The target was a glycosyltransferase family 28 C-terminal domain-containing protein from Alphaproteobacteria.

Target sequence: MIFVTVGTQLPFDRMVSMIDELAAELSLEVFAQTADPTATYTHIKHAPFLTPDEYDDIIARTAVLVGHAGIGTILTAKRVEKPVIVMPRKASLGEHRNEHQLATARHLEGHEGVYIAHDRNQLAALLRTPHLTPASFRDTPEKTRLQSYLRRFVYG

Starting binder: MELSYTFKDKEGNVIELEFYETPAVIEDEIIANGKLRISVLIINKKVIAAELEVPADKITKDKAEKIPKILPAFAEGYTFEELDKLVN

The two are predicted to dock like this:
């Protein structure tokens, strides 16, 4: 199954609509978290938000994550050890305040298990690819140092 | 509380900070979960993703406003003592 997520703040109709069409074309089983209670799609299952239990059940059934190019979505893929395909939101289309997600995607291009789709054709090609690599991020002393400071700051 | 912040270091590189309710979120279930995930990326000064999951009640508005100041200074190599001075 493919799990599509757009985060909790903003809908991402351009991406989810592409996925809805591609699900029909490629015979994909898809569940989409849409952040939009009014959204309707023809070929996919969807909900605006998920409970923790629903989320856990969906993740257990997920082979590939698809999402916006938000840091939380990318780090979720690392945590659950699944491949992630991300599509950056575009400020030029009113999907975000700035081109921030394009910058994130550019810096993560080529990172293990993180795949970038800028348009429908790239998204389709990635969804056809068998055996995408799970997302992985190296642990470093610098990451540990930051985590240690933030934990002390938050709890202290 | 704002759930995401974007800022630049002194070289103009974009640094991201996002707060997440974990696992996935609906408004009613945020309260039921009671946790936040702090997710930090930092790119040209490295780190490249760090996470911290904390009880939501540990992230006060005052602390949430101070974390965006910590991240650029950390990227510049500030010691813990220097970071403490910055936010206290």
């Amino acid at each position: 199954m493919i799990f599509v997520t757009v985060g909790t703040q903003l809908p991402f109709d351009r991406m989810v609509s592409m996925i809805d069409e591609l699900a029909a074309e490629l015979s994909l089983e898809v569940f989409a978290q849409t952040a939009d209670p009014t959204a309707t799609y023809t070929h996919i299952k969807h909900a605006p938000f998920l409970t923790p239990d629903e989320y856990d059940d969906i993740i257990a059934r997920t082979a590939v994550l698809v999402g916006h190019a938000g840091i939380g979505t990318i780090l979720t893929a690392k945590r659950v050890e699944k491949p992630v395909i991300v599509m950056p939101r575009k400020a030029s289309l009113g999907e975000h305040r700035n081109e921030h997600q394009l910058a994130t995607a550019r810096h993560l291009e080529g990172h293990e298990g993180v795949y970038i789709a800028h348009d429908r054709n790239q998204l389709a090609a990635l969804l056809r690819t068998p055996h995408l690599t799970p997302a992985s991020f190296r642990d470093t002393p610098e990451k540990t140092r930051l985590q240690s400071y933030l934990r002390r700051f938050v709890y202290g | 509380m704002e759930l995401s912040y974007t800022f630049k270091d002194k070289e103009g590189n974009v640094i991201e900070l996002e707060f997440y309710e974990t696992p996935a979120v609906i408004e009613d279930e945020i309260i039921a979960n009671g946790k936040l995930r702090i997710s930090v990326l930092i790119i040209n000064k490295k780190v490249i993703a760090a996470e911290l999951e904390v009880p939501a009640d540990k992230i006060t508005k005052d602390k949430a406003e101070k974390i965006p100041k910590i991240l650029p200074a950390f990227a510049e190599g500030y010691t813990f003592e220097e970071l403490d001075k910055l936010v206290n």

All structures and outcomes here were computed rather than measured, so every effect on binding is a prediction.

The first step changed binder asparagine 44 to aspartate and phenylalanine 80 to aspartate. Asn44 had grazed target His107, while Phe80 lay against target Arg145 and Tyr149. The design scored about level with the start, which remained the reference, the design to beat. Asp44 had no stable contact; Asp80 kept Tyr149 and formed a salt bridge with Arg145, perhaps offsetting the lost ring.

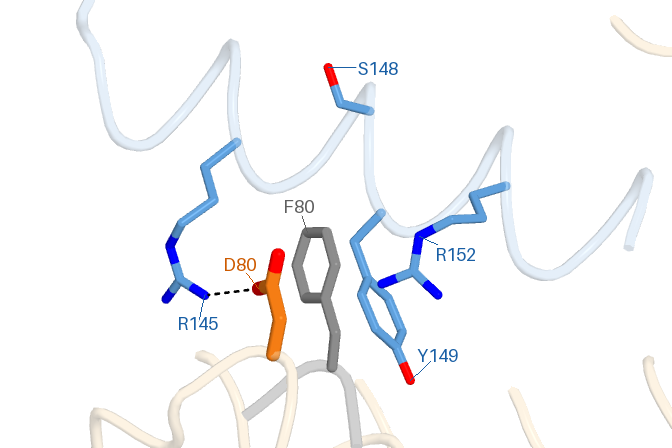
Phenylalanine 80 to aspartate (old side chain gray, new orange), with target Arg145, Ser148, Tyr149 and Arg152 in blue. Dashes in these pictures mark polar contacts in a single prediction; the description keeps to bonds found in a majority of the models.

Next came alanine 24 to valine, at a loop position without steady contact, and aspartate 84 to phenylalanine. Asp84 had hydrogen-bonded to target Tyr149 and paired with target Arg152. This scored below the reference. No reliable pose emerged, though losing those polar contacts may have mattered.

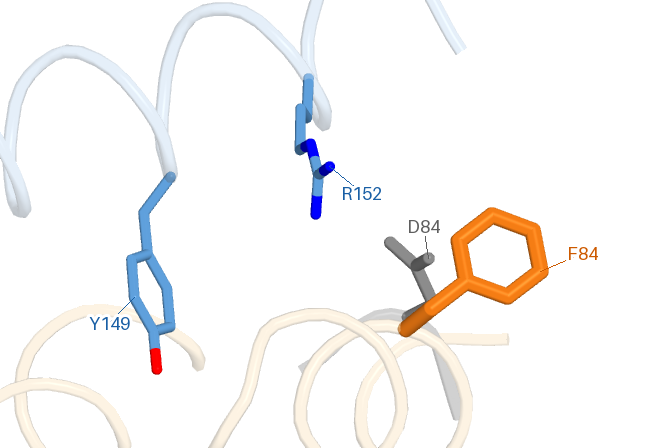
Aspartate 84 to phenylalanine, with target Tyr149 and Arg152.

Serine 39 to glycine accompanied lysine 58 to tyrosine. Ser39 had brushed target Ile71 and Leu75, and loop residue Lys58 rested on target Tyr155. Superior by the score, this became the reference. Gly39 remained marginal, but Tyr58 covered target Val154 as well as Tyr155, suggesting that a ring suited this hydrophobic helix end.

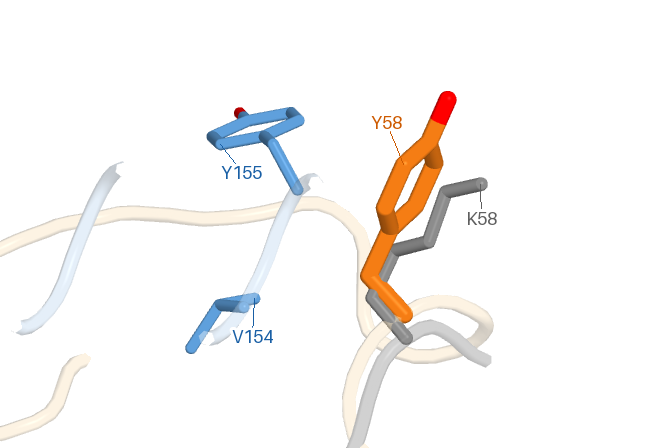
Lysine 58 to tyrosine, with target Val154 and Tyr155.

The fourth step changed proline 23 to tyrosine and valine 40 to leucine, replacing residues that touched target Tyr55 and Leu146, respectively. It scored far below the reference. Tyr23 met target Pro52 instead, and Leu40 had no steady partner. Either larger side chain may have fitted poorly.

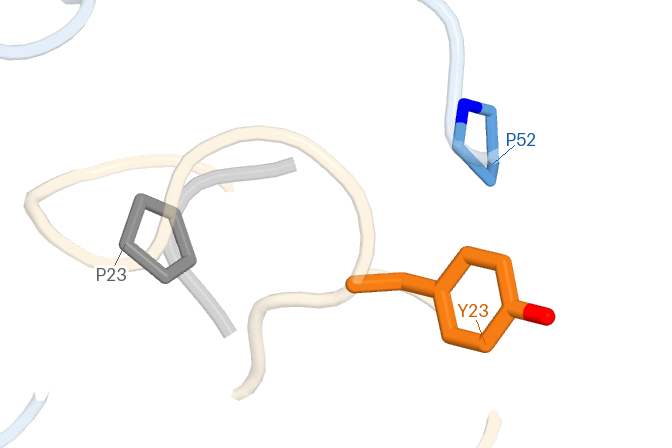
Proline 23 to tyrosine, with target Pro52 and the old binder overlaid on the new pose.

Threonine 22 to aspartate came with isoleucine 48 to valine. Thr22 had contacted target Tyr55, and Ile48 target Lys143. The pair scored above the reference and was carried forward. Asp22 kept Tyr55 and added a salt bridge to target Arg79, which possibly outweighed the contact lost at position 48.

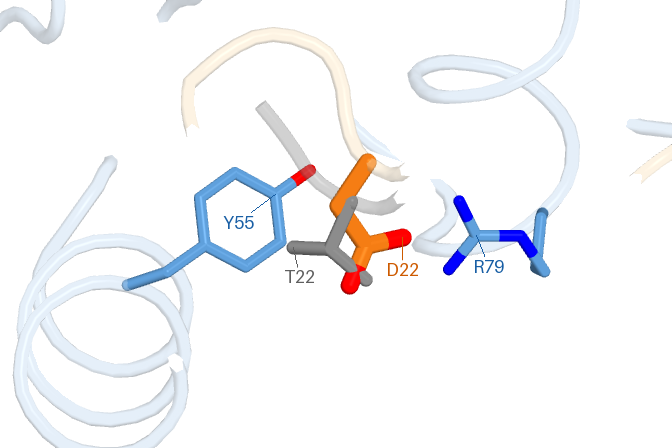
Threonine 22 to aspartate, with target Tyr55 and Arg79.

The sixth step changed valine 54 to methionine and phenylalanine 74 to alanine. Along one target helix, Val54 had met Val154 and Tyr155, and Phe74 had met Arg145 and Leu146. The result was far inferior by the score and could not be placed reliably. Crowding one site or hollowing out the other could explain this.

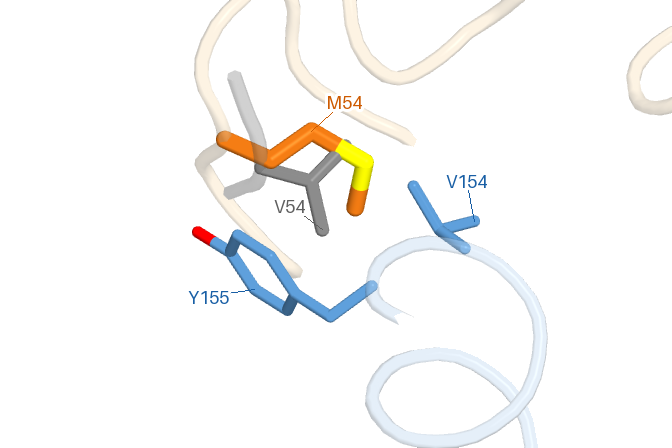
Valine 54 to methionine, with target Val154 and Tyr155.

In the binder's sheet, glutamate 18 to isoleucine joined leucine 41 to valine. Glu18 had touched target Ile71 and hydrogen-bonded to the backbone of neighboring Gly72; Leu41 reached target Leu108. The design scored below the reference. Ile18 kept Ile71 without the hydrogen bond, and the shorter Val41 only skimmed the target, both plausible costs.

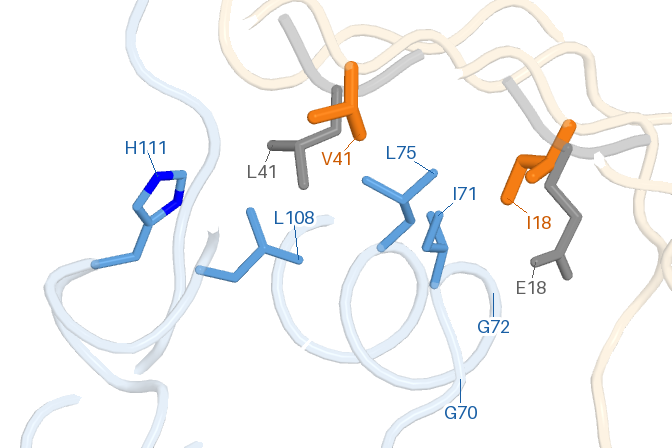
Glutamate 18 to isoleucine and leucine 41 to valine, with target Ile71, Gly72 and Leu108.

The eighth step changed valine 14 to glutamate and isoleucine 67 to leucine. Val14 had touched target His107, while Ile67, in the binder's first helix, met target Leu150 and Phe153. This scored above the reference and replaced it. Both positions kept their partners, and binder Leu3, Glu16 and Val40 gained contacts, so a subtle improvement in fit was possible.

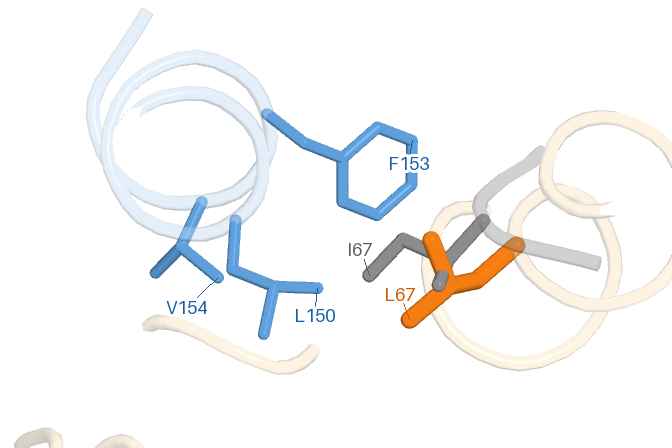
Isoleucine 67 to leucine, with target Leu150, Phe153 and Val154.

Leucine 52 to aspartate and valine 54 to leucine altered the binder's fourth strand. Leu52 had lain against target Leu150 and Arg151, and Val54 against target Val154 and Tyr155. By the score, the design was much inferior. The pose shifted, with Asp52 grazing target Gln147 and Leu54 meeting Arg151. A charge probably suited this hydrophobic face poorly.

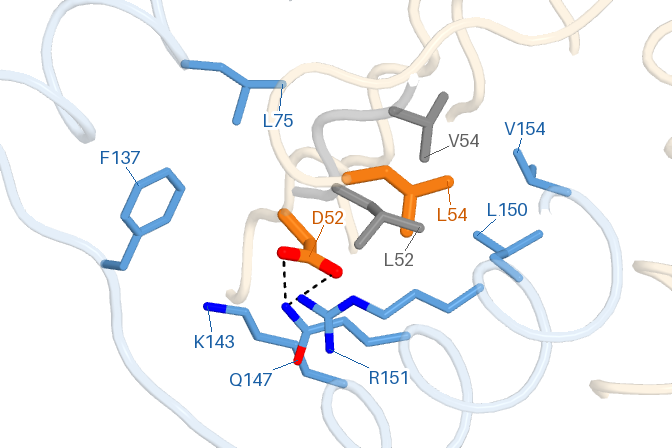
Leucine 52 to aspartate and valine 54 to leucine, with target Gln147, Leu150, Arg151 and Val154 and the old binder overlaid.

The tenth step changed arginine 37 to alanine and leucine 67 to isoleucine. Arg37 had leaned on target Arg79 despite their like charges, and Leu67 on target Leu150 and Phe153. It scored far below the reference. Ala37 lost contact, while Ile67 kept both partners. Lost packing or isoleucine's different branching may have outweighed any relief from repulsion.

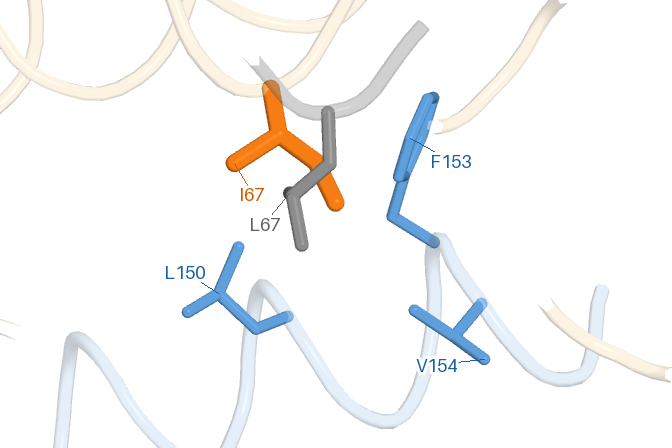
Leucine 67 to isoleucine, with target Leu150, Phe153 and Val154.

Aspartate 22 to leucine was paired with valine 48 to lysine. In this reference, Asp22 touched only target Tyr55, and Val48 met target Glu142 and Lys143. The score fell far below the reference's. Leu22 retained Tyr55, but Lys48 made no lasting contact, perhaps repelled by Lys143. Binder Pro23 also lost its backbone bond to target Leu50.

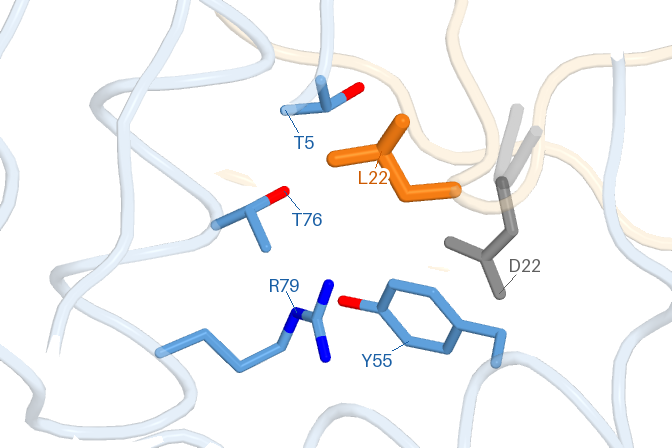
Aspartate 22 to leucine, with target Thr5, Tyr55, Thr76 and Arg79.

The twelfth step changed isoleucine 59 to phenylalanine and valine 87 to isoleucine, at contacts with target Val154 and Phe153, respectively. It proved inferior by the score. Both contacts survived, offering little explanation, although binder Thr6 and Glu14 lost theirs elsewhere.

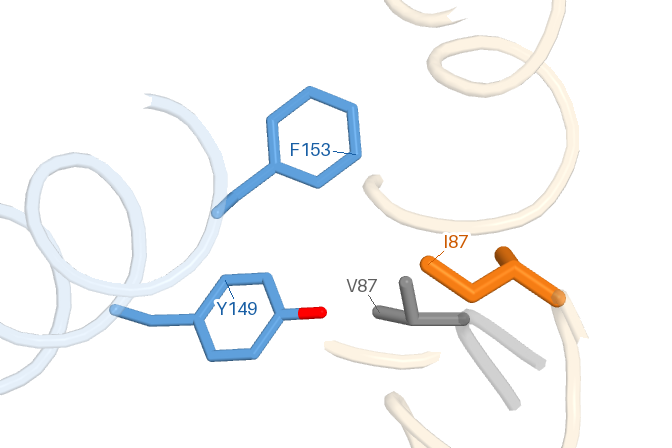
Valine 87 to isoleucine, with target Tyr149 and Phe153.

Phenylalanine 74 to methionine and leucine 83 to phenylalanine followed. Both original helix residues had touched target Tyr149, and Phe74 also met target Arg145 and Leu146. This design scored far below the reference. Met74 lost the packing and backbone hydrogen bond with Arg145, and Phe83 scarcely reached Tyr149, suggesting that shape mattered beyond hydrophobicity.

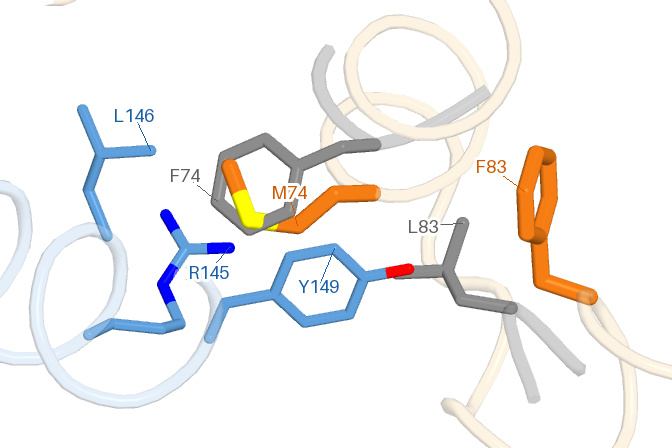
Phenylalanine 74 to methionine and leucine 83 to phenylalanine, with target Arg145, Leu146 and Tyr149.

The fourteenth step changed proline 23 to serine and isoleucine 26 to valine. Pro23 had touched target Gln33 and Tyr55 and shared a backbone hydrogen bond with target Leu50; Ile26 had no steady partner. The pair scored below the reference. Ser23 bonded to target Thr5 and Val26 met target Phe49, apparently too little to replace proline's contacts and rigidity.

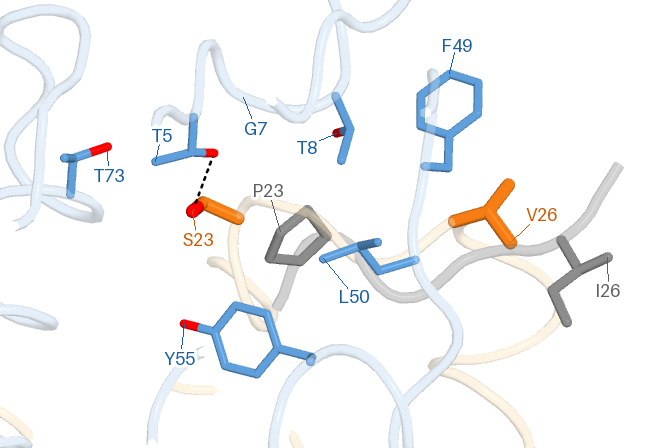
Proline 23 to serine and isoleucine 26 to valine, with target Thr5, Phe49, Leu50 and Tyr55.

Valine 25 to phenylalanine came with isoleucine 70 to methionine. Val25 had touched target Phe49 and bonded to the backbone of target Leu50, while Ile70 spanned target Tyr149 and Phe153. The design was inferior by the score. Phe25 kept only the backbone bond and Met70 only Phe153, so reduced packing was a likely cause.

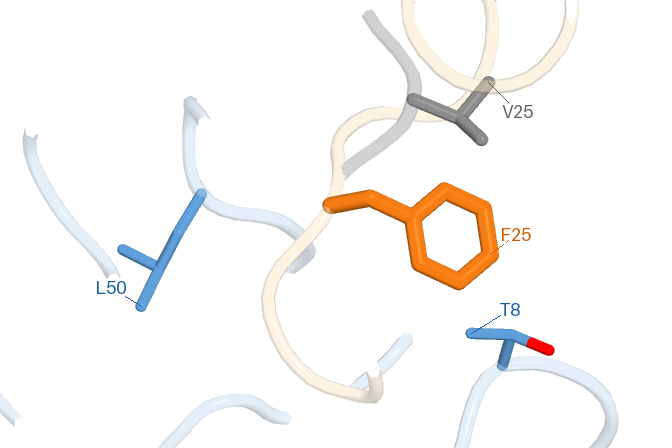
Valine 25 to phenylalanine, with target Thr8 and Leu50 and the old binder overlaid.

The sixteenth step changed alanine 24 to leucine and leucine 67 to glutamate. Ala24 by now touched target Pro52 and Tyr55, and Leu67 still met target Leu150 and Phe153. It scored far below the reference. The binder shifted; Leu24 added target Leu50, but Glu67 lost contact, probably because burying a charge there was costly.

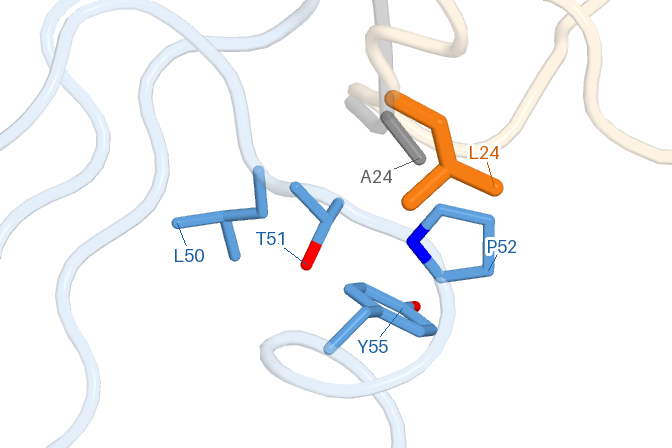
Alanine 24 to leucine, with target Leu50, Thr51, Pro52 and Tyr55.

Valine 40 to methionine accompanied lysine 63 to valine. Val40 had contacted target Leu146 and Leu150; Lys63 lay on target Phe153 and hydrogen-bonded to the backbone of adjacent Val154. Far inferior by the score, the design yielded no trustworthy pose. Crowding at position 40 or loss of lysine's bond may have contributed.

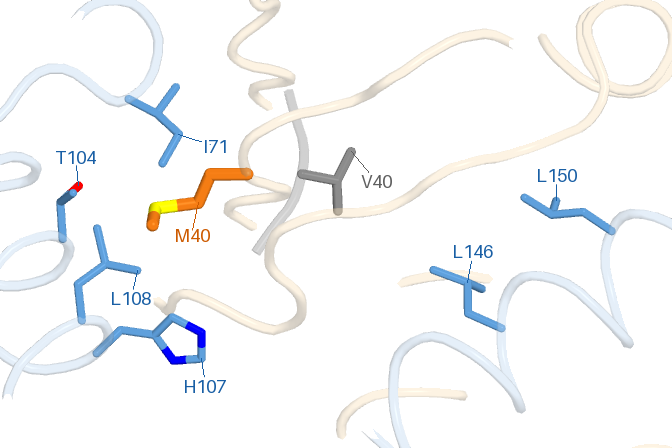
Valine 40 to methionine, with target residues including Ile71, Leu108, Leu146 and Leu150.

The eighteenth step changed valine 54 to histidine and aspartate 84 to glutamate. Val54 had rested on target Val154 and Tyr155, and Asp84 formed a salt bridge with target Arg152. The result scored far below the reference. His54 had no stable contact and Glu84 merely brushed Arg152, suggesting that neither matched its site's geometry.

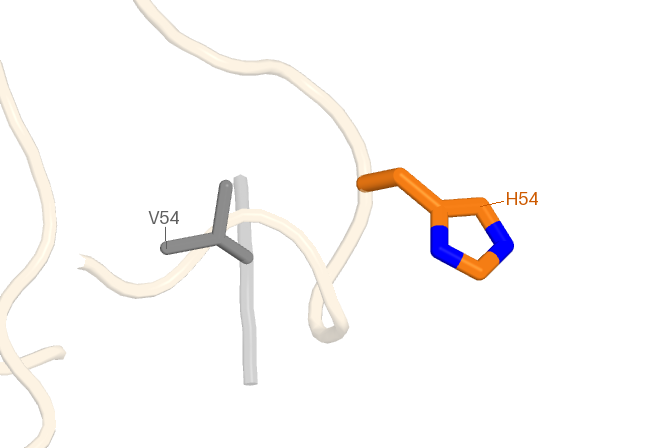
Valine 54 to histidine, with the old binder overlaid and no target residue close enough to draw.

The best design came from the eighth step and scored far above the start. It carried serine 39 to glycine, lysine 58 to tyrosine, threonine 22 to aspartate, isoleucine 48 to valine, valine 14 to glutamate and isoleucine 67 to leucine.

Final binder: MELSYTFKDKEGNEIELEFYEDPAVIEDEIIANGKLRIGVLIINKKVVAAELEVPADYITKDKAEKLPKILPAFAEGYTFEELDKLVN

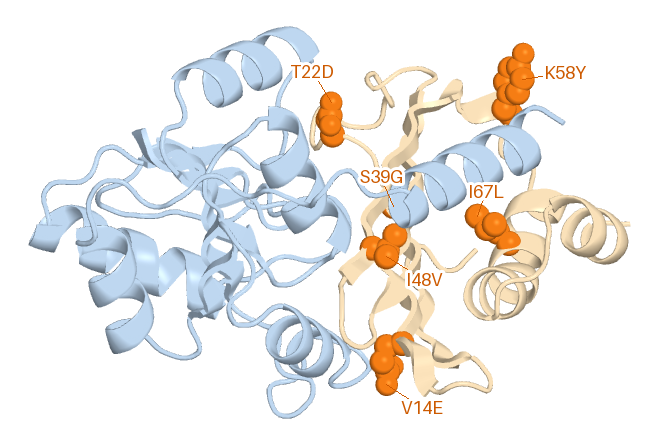
The final complex, with the target pale blue, the binder pale orange and changed side chains as orange spheres.

Because changes came in pairs, single-position preferences remained inferences. The predictions favored a close hydrophobic fit around the target helix from Arg145 to Tyr155: binder valines at 40 and 54, leucines at 52, 67 and 83, isoleucine at 70, and rings at 58 and 74. They also favored polar links from binder Glu18 and Lys63 to the target backbone and from Asp84 to target Arg152, along with Arg37 against target Arg79 and a Pro23 to Val25 loop bonded to target Leu50. Binder Glu16 and Glu51 supplied further polar contacts but were never varied. The modeled results argued against charges at binder positions 52 and 67, extra bulk at 40 and 54, and replacing Pro23 or Phe74.